Engineer: Which surface of this Patulibacter adenylate cyclase does the minibinder cover?

Target: MATVADRHCFLFADLVGFTTLTANDGDDRAAEVAVGFFATVRELLPAHHAEEVKTLGDGVMLRCSDPVLATRLGLAIVDRHEDDSAPPVRVGIHSGPAVRRGDDWYGMTVNVAARLCSAAGGGEVLVSAATAEACGGDLAGLRFGDRRLHWLKNVDDPVPAHPVQAVERRPASIWCDGRSRRATPWRSGTGRGRARIQGATT

Starting binder: SIKEELREYKEELLAMLESGALQAYVEEEGVVFEDESLEEFINSLAEDDEEDEEESEEELKQKLRRARYLTRSVEEAAAQ

Predicted starting complex, target first:
């Protein structure tokens, strides 16, 4: 049965520098880290209505039908895996049609998601513009960063994508402290002295 | 031929790099290449066959599409 009309979000996640971890800390430590990573991902799947398609060495391929939940899952994976003793995680997300054969998924949508993961930095979630548009407008607790045009291996056309950041969307109560009795519009792009965001202590 | 077109695009992209138009476009649009630099991409367009490297026609066509896309995009941005 063809499922050409179905829309799917594919998420790839893997550990940056896993080969270096193996070389420096040995096979037992590397296996412990990978098993822990997979366990963390699997714990997050039910709340995000996502499924594990397969593992790929130190990485994982996930599928979700809701682009908002897929994006939140990517952020959750990166956040939960912030451990100084383990490599950072990178995530790539793309949405579109795909073909299911057995327990696996095929198509350009899957390939683009995998390449975006490879293009992401450690601790970064890259989301294709197609996925960001499918999410719609503002989403509580997250922000799409500046759009960049990614020229990916084995993908003919460049792919626009955004990094995604977890943010707290409440008013900055520090802006209203009694120093001047007034808020000032601010600020240069650094934002260091003006705002406190409860999820941004990194 | 594809190789002749690649050489022409390489020349044009090098001129855009020298004028600063290419760098300005890359910085403004946030262009990112996987596993290579802008300079490595430009250099790859027309030099490597002297080293007995064989590229398939498909690989050359992909390079041509990318070079054409980049050149056109820079020209469009400069017209602003």
């Amino acid at each position: 049965m063809a499922t050409v009309a179905d829309r799917h979000c594919f998420l790839f996640a893997d550990l940056v520098g896993f080969t270096t971890l193996t070389a420096n800390d040995g096979d037992d430590r590397a296996a412990e880290v990978a098993v822990g990573f997979f366990a963390t991902v699997r714990e997050l799947l039910p709340a995000h209505h996502a499924e594990e398609v397969k593992t790929l060495g130190d990485g994982v391929m996930l599928r979700c039908s809701d682009p908002v939940l897929a994006t939140r899952l990517g952020l959750a994976i990166v956040d939960r895996h912030e451990d100084d003793s383990a490599p950072p995680v990178r995530v790539g997300i793309h949405s579109g049609p795909a073909v299911r054969r057995g327990d696996d998924w095929y198509g350009m949508t899957v390939n683009v998601a995998a390449r975006l993961c490879s293009a992401a930095g450690g601790g970064e979630v890259l989301v294709s513009a197609a996925t960001a548009e499918a999410c719609g407008g503002d989403l509580a607790g997250l922000r799409f960063g500046d759009r960049r045009l990614h020229w990916l291996k084995n993908v003919d056309d460049p792919v626009p994508a955004h990094p995604v950041q977890a943010v707290e969307r409440r008013p900055a109560s520090i802006w209203c402290d009694g120093r001047s009795r007034r808020a000032t519009p601010w600020r240069s792009g650094t934002g260091r002295g003006r705002a406190r965001i409860q999820g941004a202590t990194t | 031929s594809i190789k002749e077109e690649l050489r022409e695009y390489k020349e044009e992209l090098l001129a855009m790099l020298e004028s600063g138009a290419l760098q300005a476009y890359v910085e403004e649009e946030g262009v990112v290449f996987e596993d290579e630099s802008l300079e490595e991409f430009i250099n790859s367009l027309a030099e490597d066959d002297e080293e007995d490297e064989e590229e398939s026609e498909e690989e050359l066509k992909q390079k041509l599409r990318r070079a054409r896309y980049l050149t056109r995009s820079v020209e469009e941005a400069a017209a602003q």

Analyst: An exposed strand, R148 to W151, the loop after it, and part of a nearby helix. The binder pairs a short strand with the target's and rests a helix against W151. All structures and outcomes here are computed, not measured. Residues numbered above 100 are the target's; the rest are the binder's. The best design so far is our template.

Engineer: Binder G30 makes a backbone hydrogen bond with target L149. Could G30R cost some grip?

Analyst: No, the predicted grip tightens. Arginine keeps that bond, lies against R148 and forms a salt bridge with D146, probably helping by reaching where glycine cannot. This becomes the template.

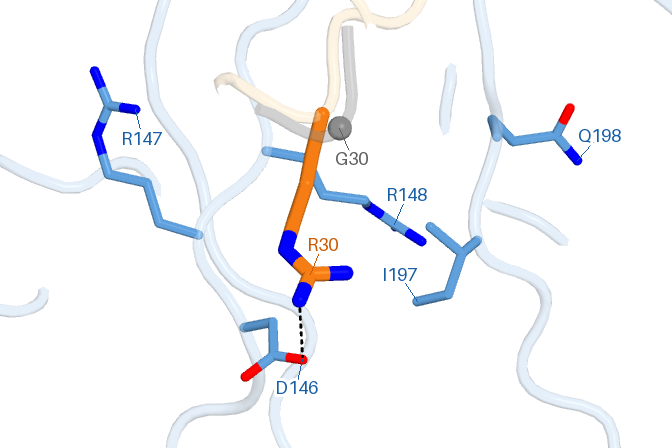
G30R near D146 and R148, with the old residue gray, the new orange and the target blue. Each close-up shows one of several predicted models, with close polar atoms joined by dashes; the text goes by what most predictions agree on, which may be fewer bonds.

Engineer: R30 pairs with D146, R65 pairs with D156, and L38 has no lasting target contact. Does R30K/L38V/R65A improve affinity?

Analyst: No, predicted affinity is far poorer, with no reliable placement of the binder. Losing R65's salt bridge may contribute, but the swaps cannot be separated.

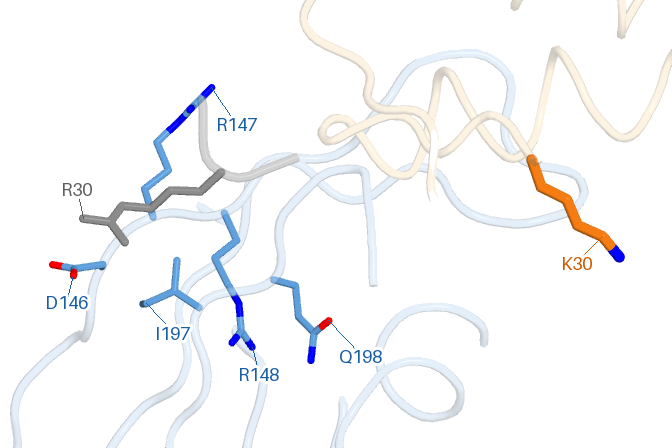
R30K overlaid on the earlier pose, near D146 and R148.

Engineer: R30G/V31A/E34Q alters D146's partner, the valine against L149 and W151, and the glutamate bridging to R115. A stronger or weaker candidate?

Analyst: Weaker, the prediction suggests. Backbone bonds survive and Q34 meets A119 and L152, but A31 only grazes its neighbors. Thinner packing and the lost salt bridges could each matter.

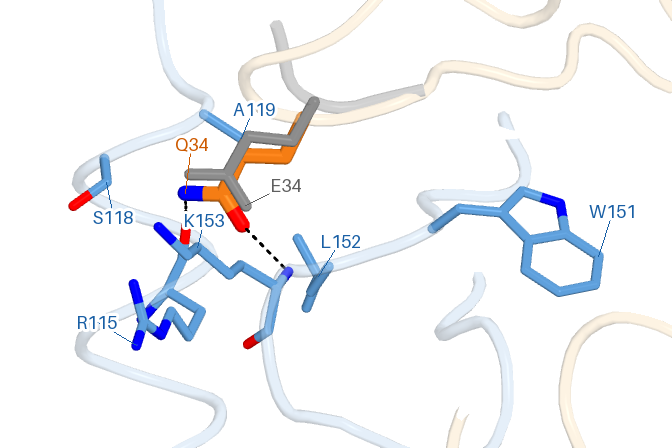
E34Q among R115, A119 and L152.

Engineer: R66 rests on W151 and bonds to L152's backbone. What does changing it along with R30 and V31, as R30G/V31I/R66F, do to affinity?

Analyst: Reduces it in the prediction, leaving the bound arrangement uncertain. Glycine cannot reach D146 and phenylalanine's ring cannot replace that hydrogen bond; either might hurt.

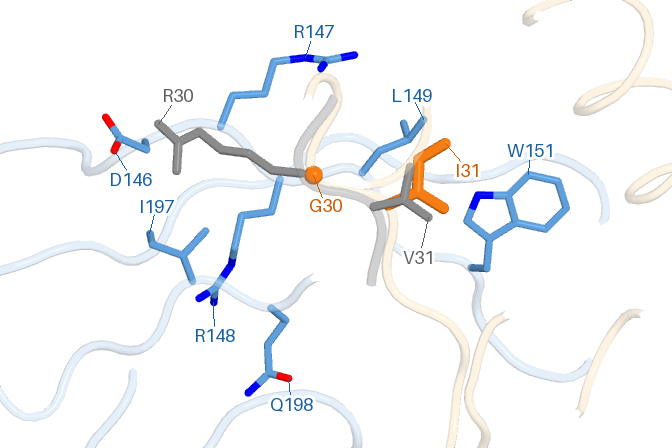
R30G/V31I overlaid on the earlier pose, near D146, L149 and W151.

Engineer: E36 has no regular target partner. Does E36Q reduce binding?

Analyst: No, predicted binding holds. Q36 also stays clear, which may explain it, although E29 now meets L149. The template stays.

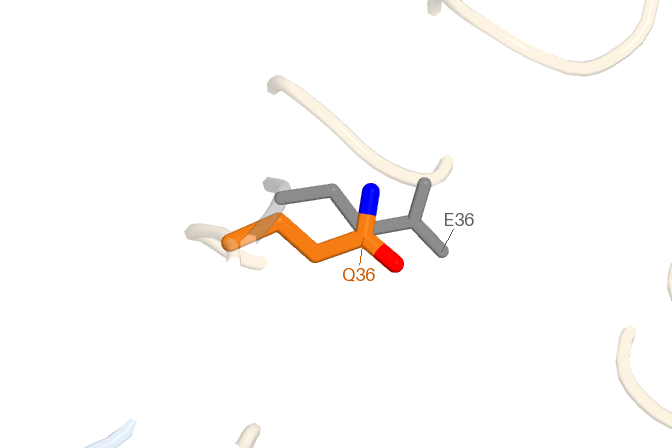
E36Q, with no target residue close enough to draw.

Engineer: Q62 touches N154 and bonds to V155's backbone. Could R30G/Q62N/R66Y, which also replaces the arginines at D146 and W151, cost grip?

Analyst: Yes, the modelled grip loosens greatly, and no dependable pose emerges. Polar contacts may be failing at both ends of the target strand.

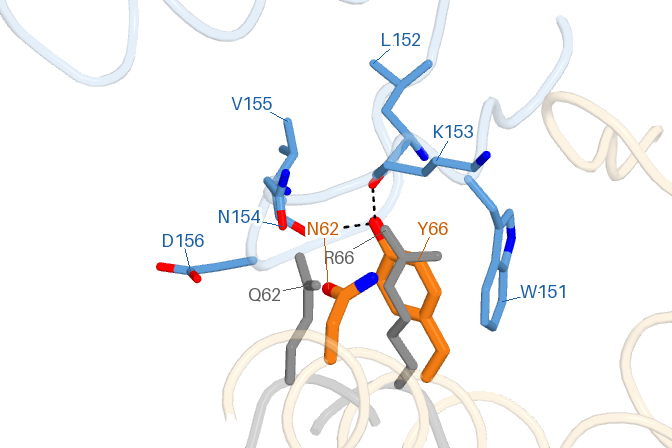
Q62N/R66Y beside W151, L152, N154 and V155.

Engineer: F33, R66 and Y69 all touch W151, with R66 also bonding to L152 and Y69 meeting P158. Does F33L/R66W/Y69R beat the template's affinity?

Analyst: Yes, predicted affinity is better, and all three carry forward. Each still touches W151. W66 also covers L152 and K153, while R69 meets D157 and P158 and bonds to D156's backbone. A broad ring for packing and a positive charge near aspartates plausibly suit this loop, though no swap earns individual credit.

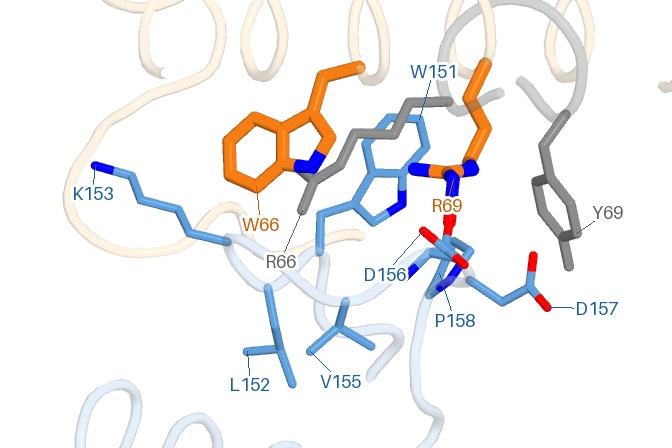
R66W/Y69R beside W151, K153, D156 and P158.

Engineer: V32 pairs with the target backbone and touches R148 and H150, E58 has no steady partner, and R69 holds the loop. Is V32I/E58S/R69N stronger or weaker?

Analyst: Weaker, as modelled. I32 keeps valine's contacts, and N69 bonds to D156 and D157 but leaves P158. V31 loses W151 too. Those losses may outweigh new contacts from Y25, Q62 and R65.

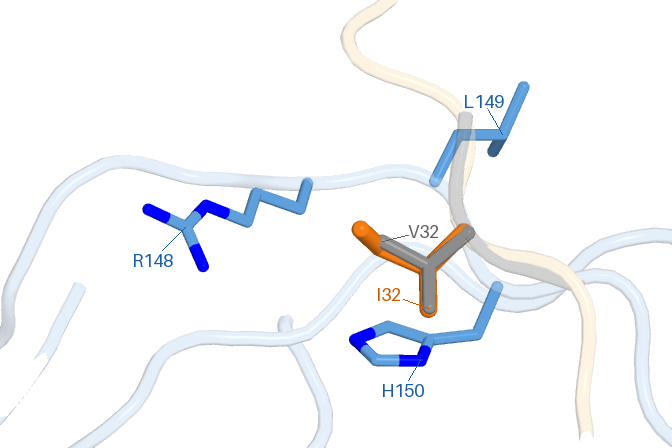
V32I beside R148, L149 and H150.

Engineer: E29 skims R147 to L149, while L33 and R69 touch W151. What does E29T/L33Y/R69Q do to affinity?

Analyst: Predicted affinity falls sharply, without a trustworthy pose. Removing the positive charge near the aspartates is one possible cause.

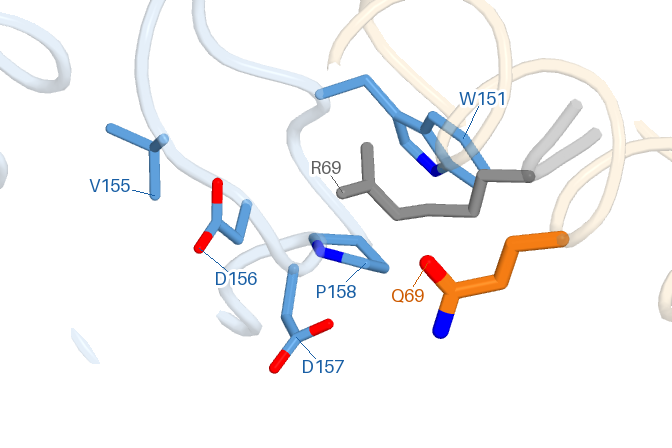
R69Q near W151, D156, D157 and P158.

Engineer: D35 brushes K153; E11 and S37 lack lasting target contacts. Does E11A/D35N/S37T reduce binding?

Analyst: No, predicted binding increases, making this the template. N35 only brushes S118, and A11 and T37 stay clear, so contacts don't explain the gain.

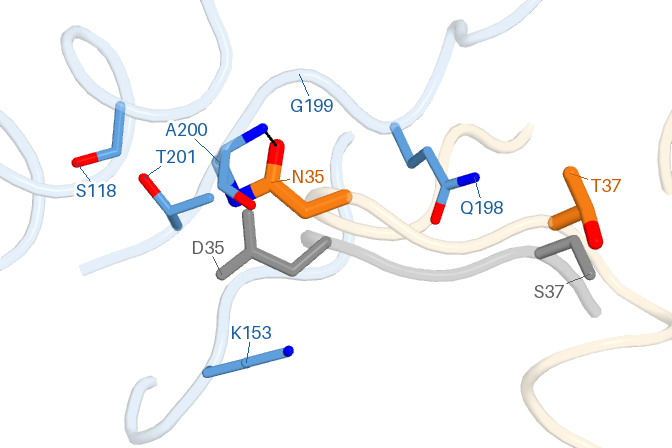
D35N/S37T near S118 and K153.

Engineer: Given that light touch on S118, could N35Q cost any grip?

Analyst: Yes, the computed grip loosens greatly. Q35 finds no stable partner and R69 leaves P158, though W66 gains a bond to V155's backbone. Glutamine is the same amide one carbon longer, so this binder loop may be sensitive to side-chain length.

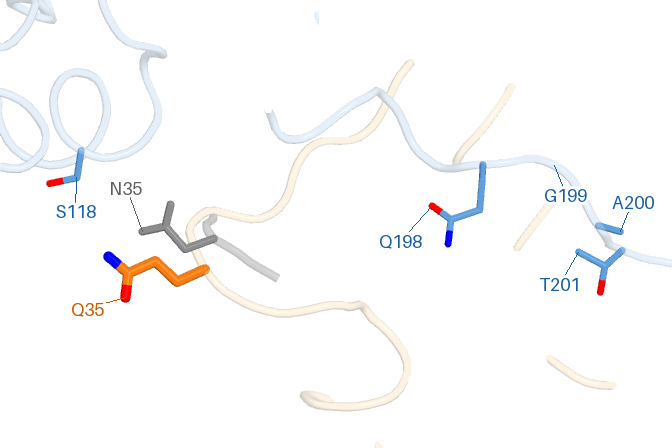
N35Q near S118 and Q198.

Engineer: V31 touches W151, V32 lies against R148 and H150, and R69 reaches W151, D156 and P158. Does V31Y/V32A/R69W give better affinity?

Analyst: No, expected affinity is far poorer, and the binder's position is unresolved. The new rings might crowd W151, while alanine offers less packing.

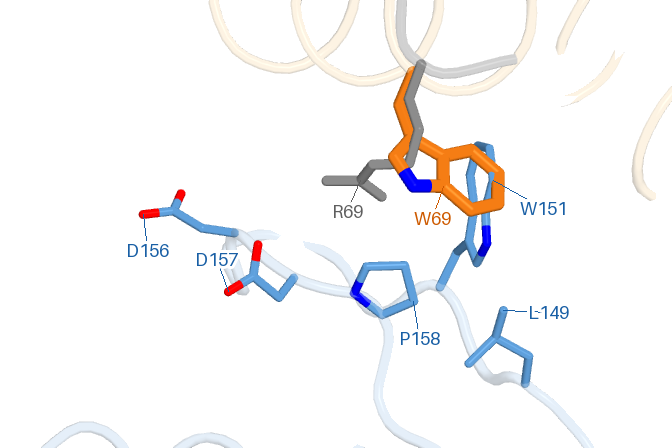
R69W overlaid on the earlier pose, near W151 and P158.

Engineer: Y25 grazes W151 and L33 rests on it. E34 bridges to R115 and contacts W151 through K153. Would Y25I/L33G/E34F be stronger or weaker?

Analyst: Much weaker by prediction, with no convincing pose. Glycine may slacken the binder strand, and phenylalanine cannot form a salt bridge.

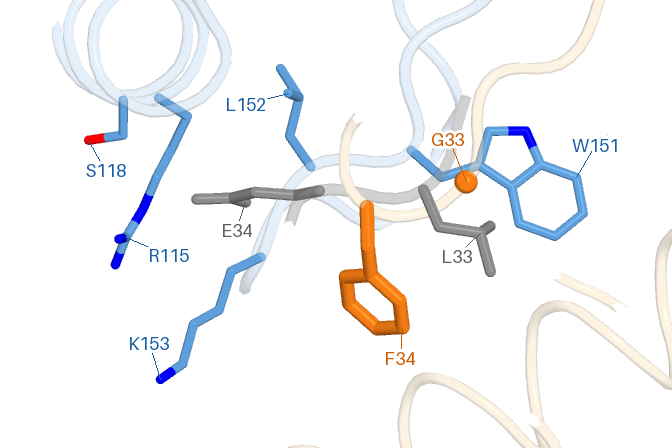
L33G/E34F near R115, W151 and K153.

Engineer: E29 skims L149, E34 pairs with R115, and L70 touches W151. What does E29I/E34V/L70N do to affinity?

Analyst: Cuts it steeply in the prediction, again without a clear placement. Losing the charge pair and putting a polar amide against W151 are both plausible costs.

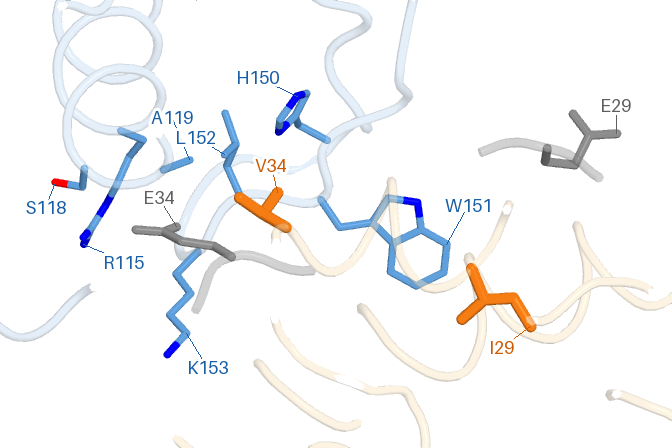
E29I/E34V overlaid on the earlier pose, with R115, W151 and K153.

Engineer: E4, T71 and S73 sit in helices without steady target contact. Does E4A/T71V/S73G reduce binding?

Analyst: No, modelled binding increases, and this becomes the template. The new residues don't engage the target either, so contacts leave the gain unexplained.

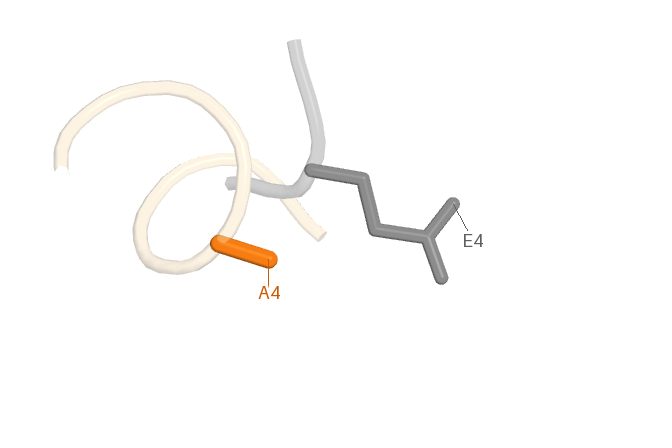
E4A, with no target residue near enough to show.

Engineer: R30 now makes only its backbone bond to L149. V32 touches R148 and H150, and L70 touches W151. Could R30Q/V32A/L70P cost grip?

Analyst: Yes, the predicted grip loosens greatly. The swapped positions keep their contacts, and Y25, V31 and F41 gain some, but E34 loses its bonds to W151 and K153 and its contact with L152. Proline may distort the helix and shift the neighboring strand, though it isn't tested alone.

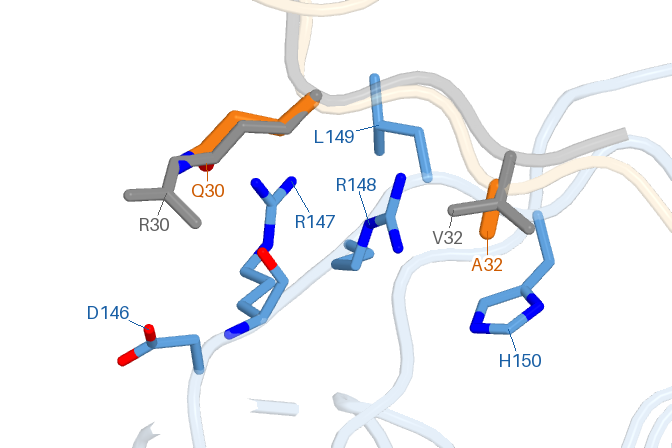
R30Q/V32A beside R148, L149 and H150.

Engineer: Which design is best overall?

Analyst: The one carrying E4A/E11A/G30R/F33L/D35N/S37T/R66W/Y69R/T71V/S73G. It is predicted to bind far better than the start, with a confidently modelled interface.

Its sequence: SIKAELREYKAELLAMLESGALQAYVEEERVVLENETLEEFINSLAEDDEEDEEESEEELKQKLRWARRLVRGVEEAAAQ

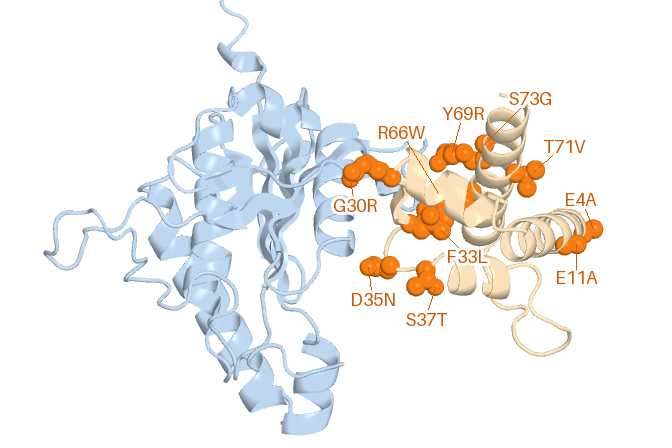
The final complex, with the target pale blue, the binder pale orange and changed side chains as orange spheres.

Engineer: What does this target want from a binder?

Analyst: The predictions favor a strand whose backbone, at 30, 32 and 34, pairs with target L149 and W151, with valine at 32 against R148 and H150. They favor surrounding W151's large ring with hydrophobic side chains, here V31, L33, W66 and L70, plus R69, which is long enough to reach D156's backbone and P158 as well.

Around that center, they favor complementary charges, E34 for R115 and R65 for D156. Arginine beats glycine at 30, although its salt bridge doesn't persist. Asparagine is much preferred to glutamine at 35, and in the best design it bonds to S118's backbone.

They disfavor variants that remove those charge pairs, shrink the strand's side chains, replace R69, or put asparagine or proline at 70. Those warnings come from combined swaps, so each is less certain for any single position.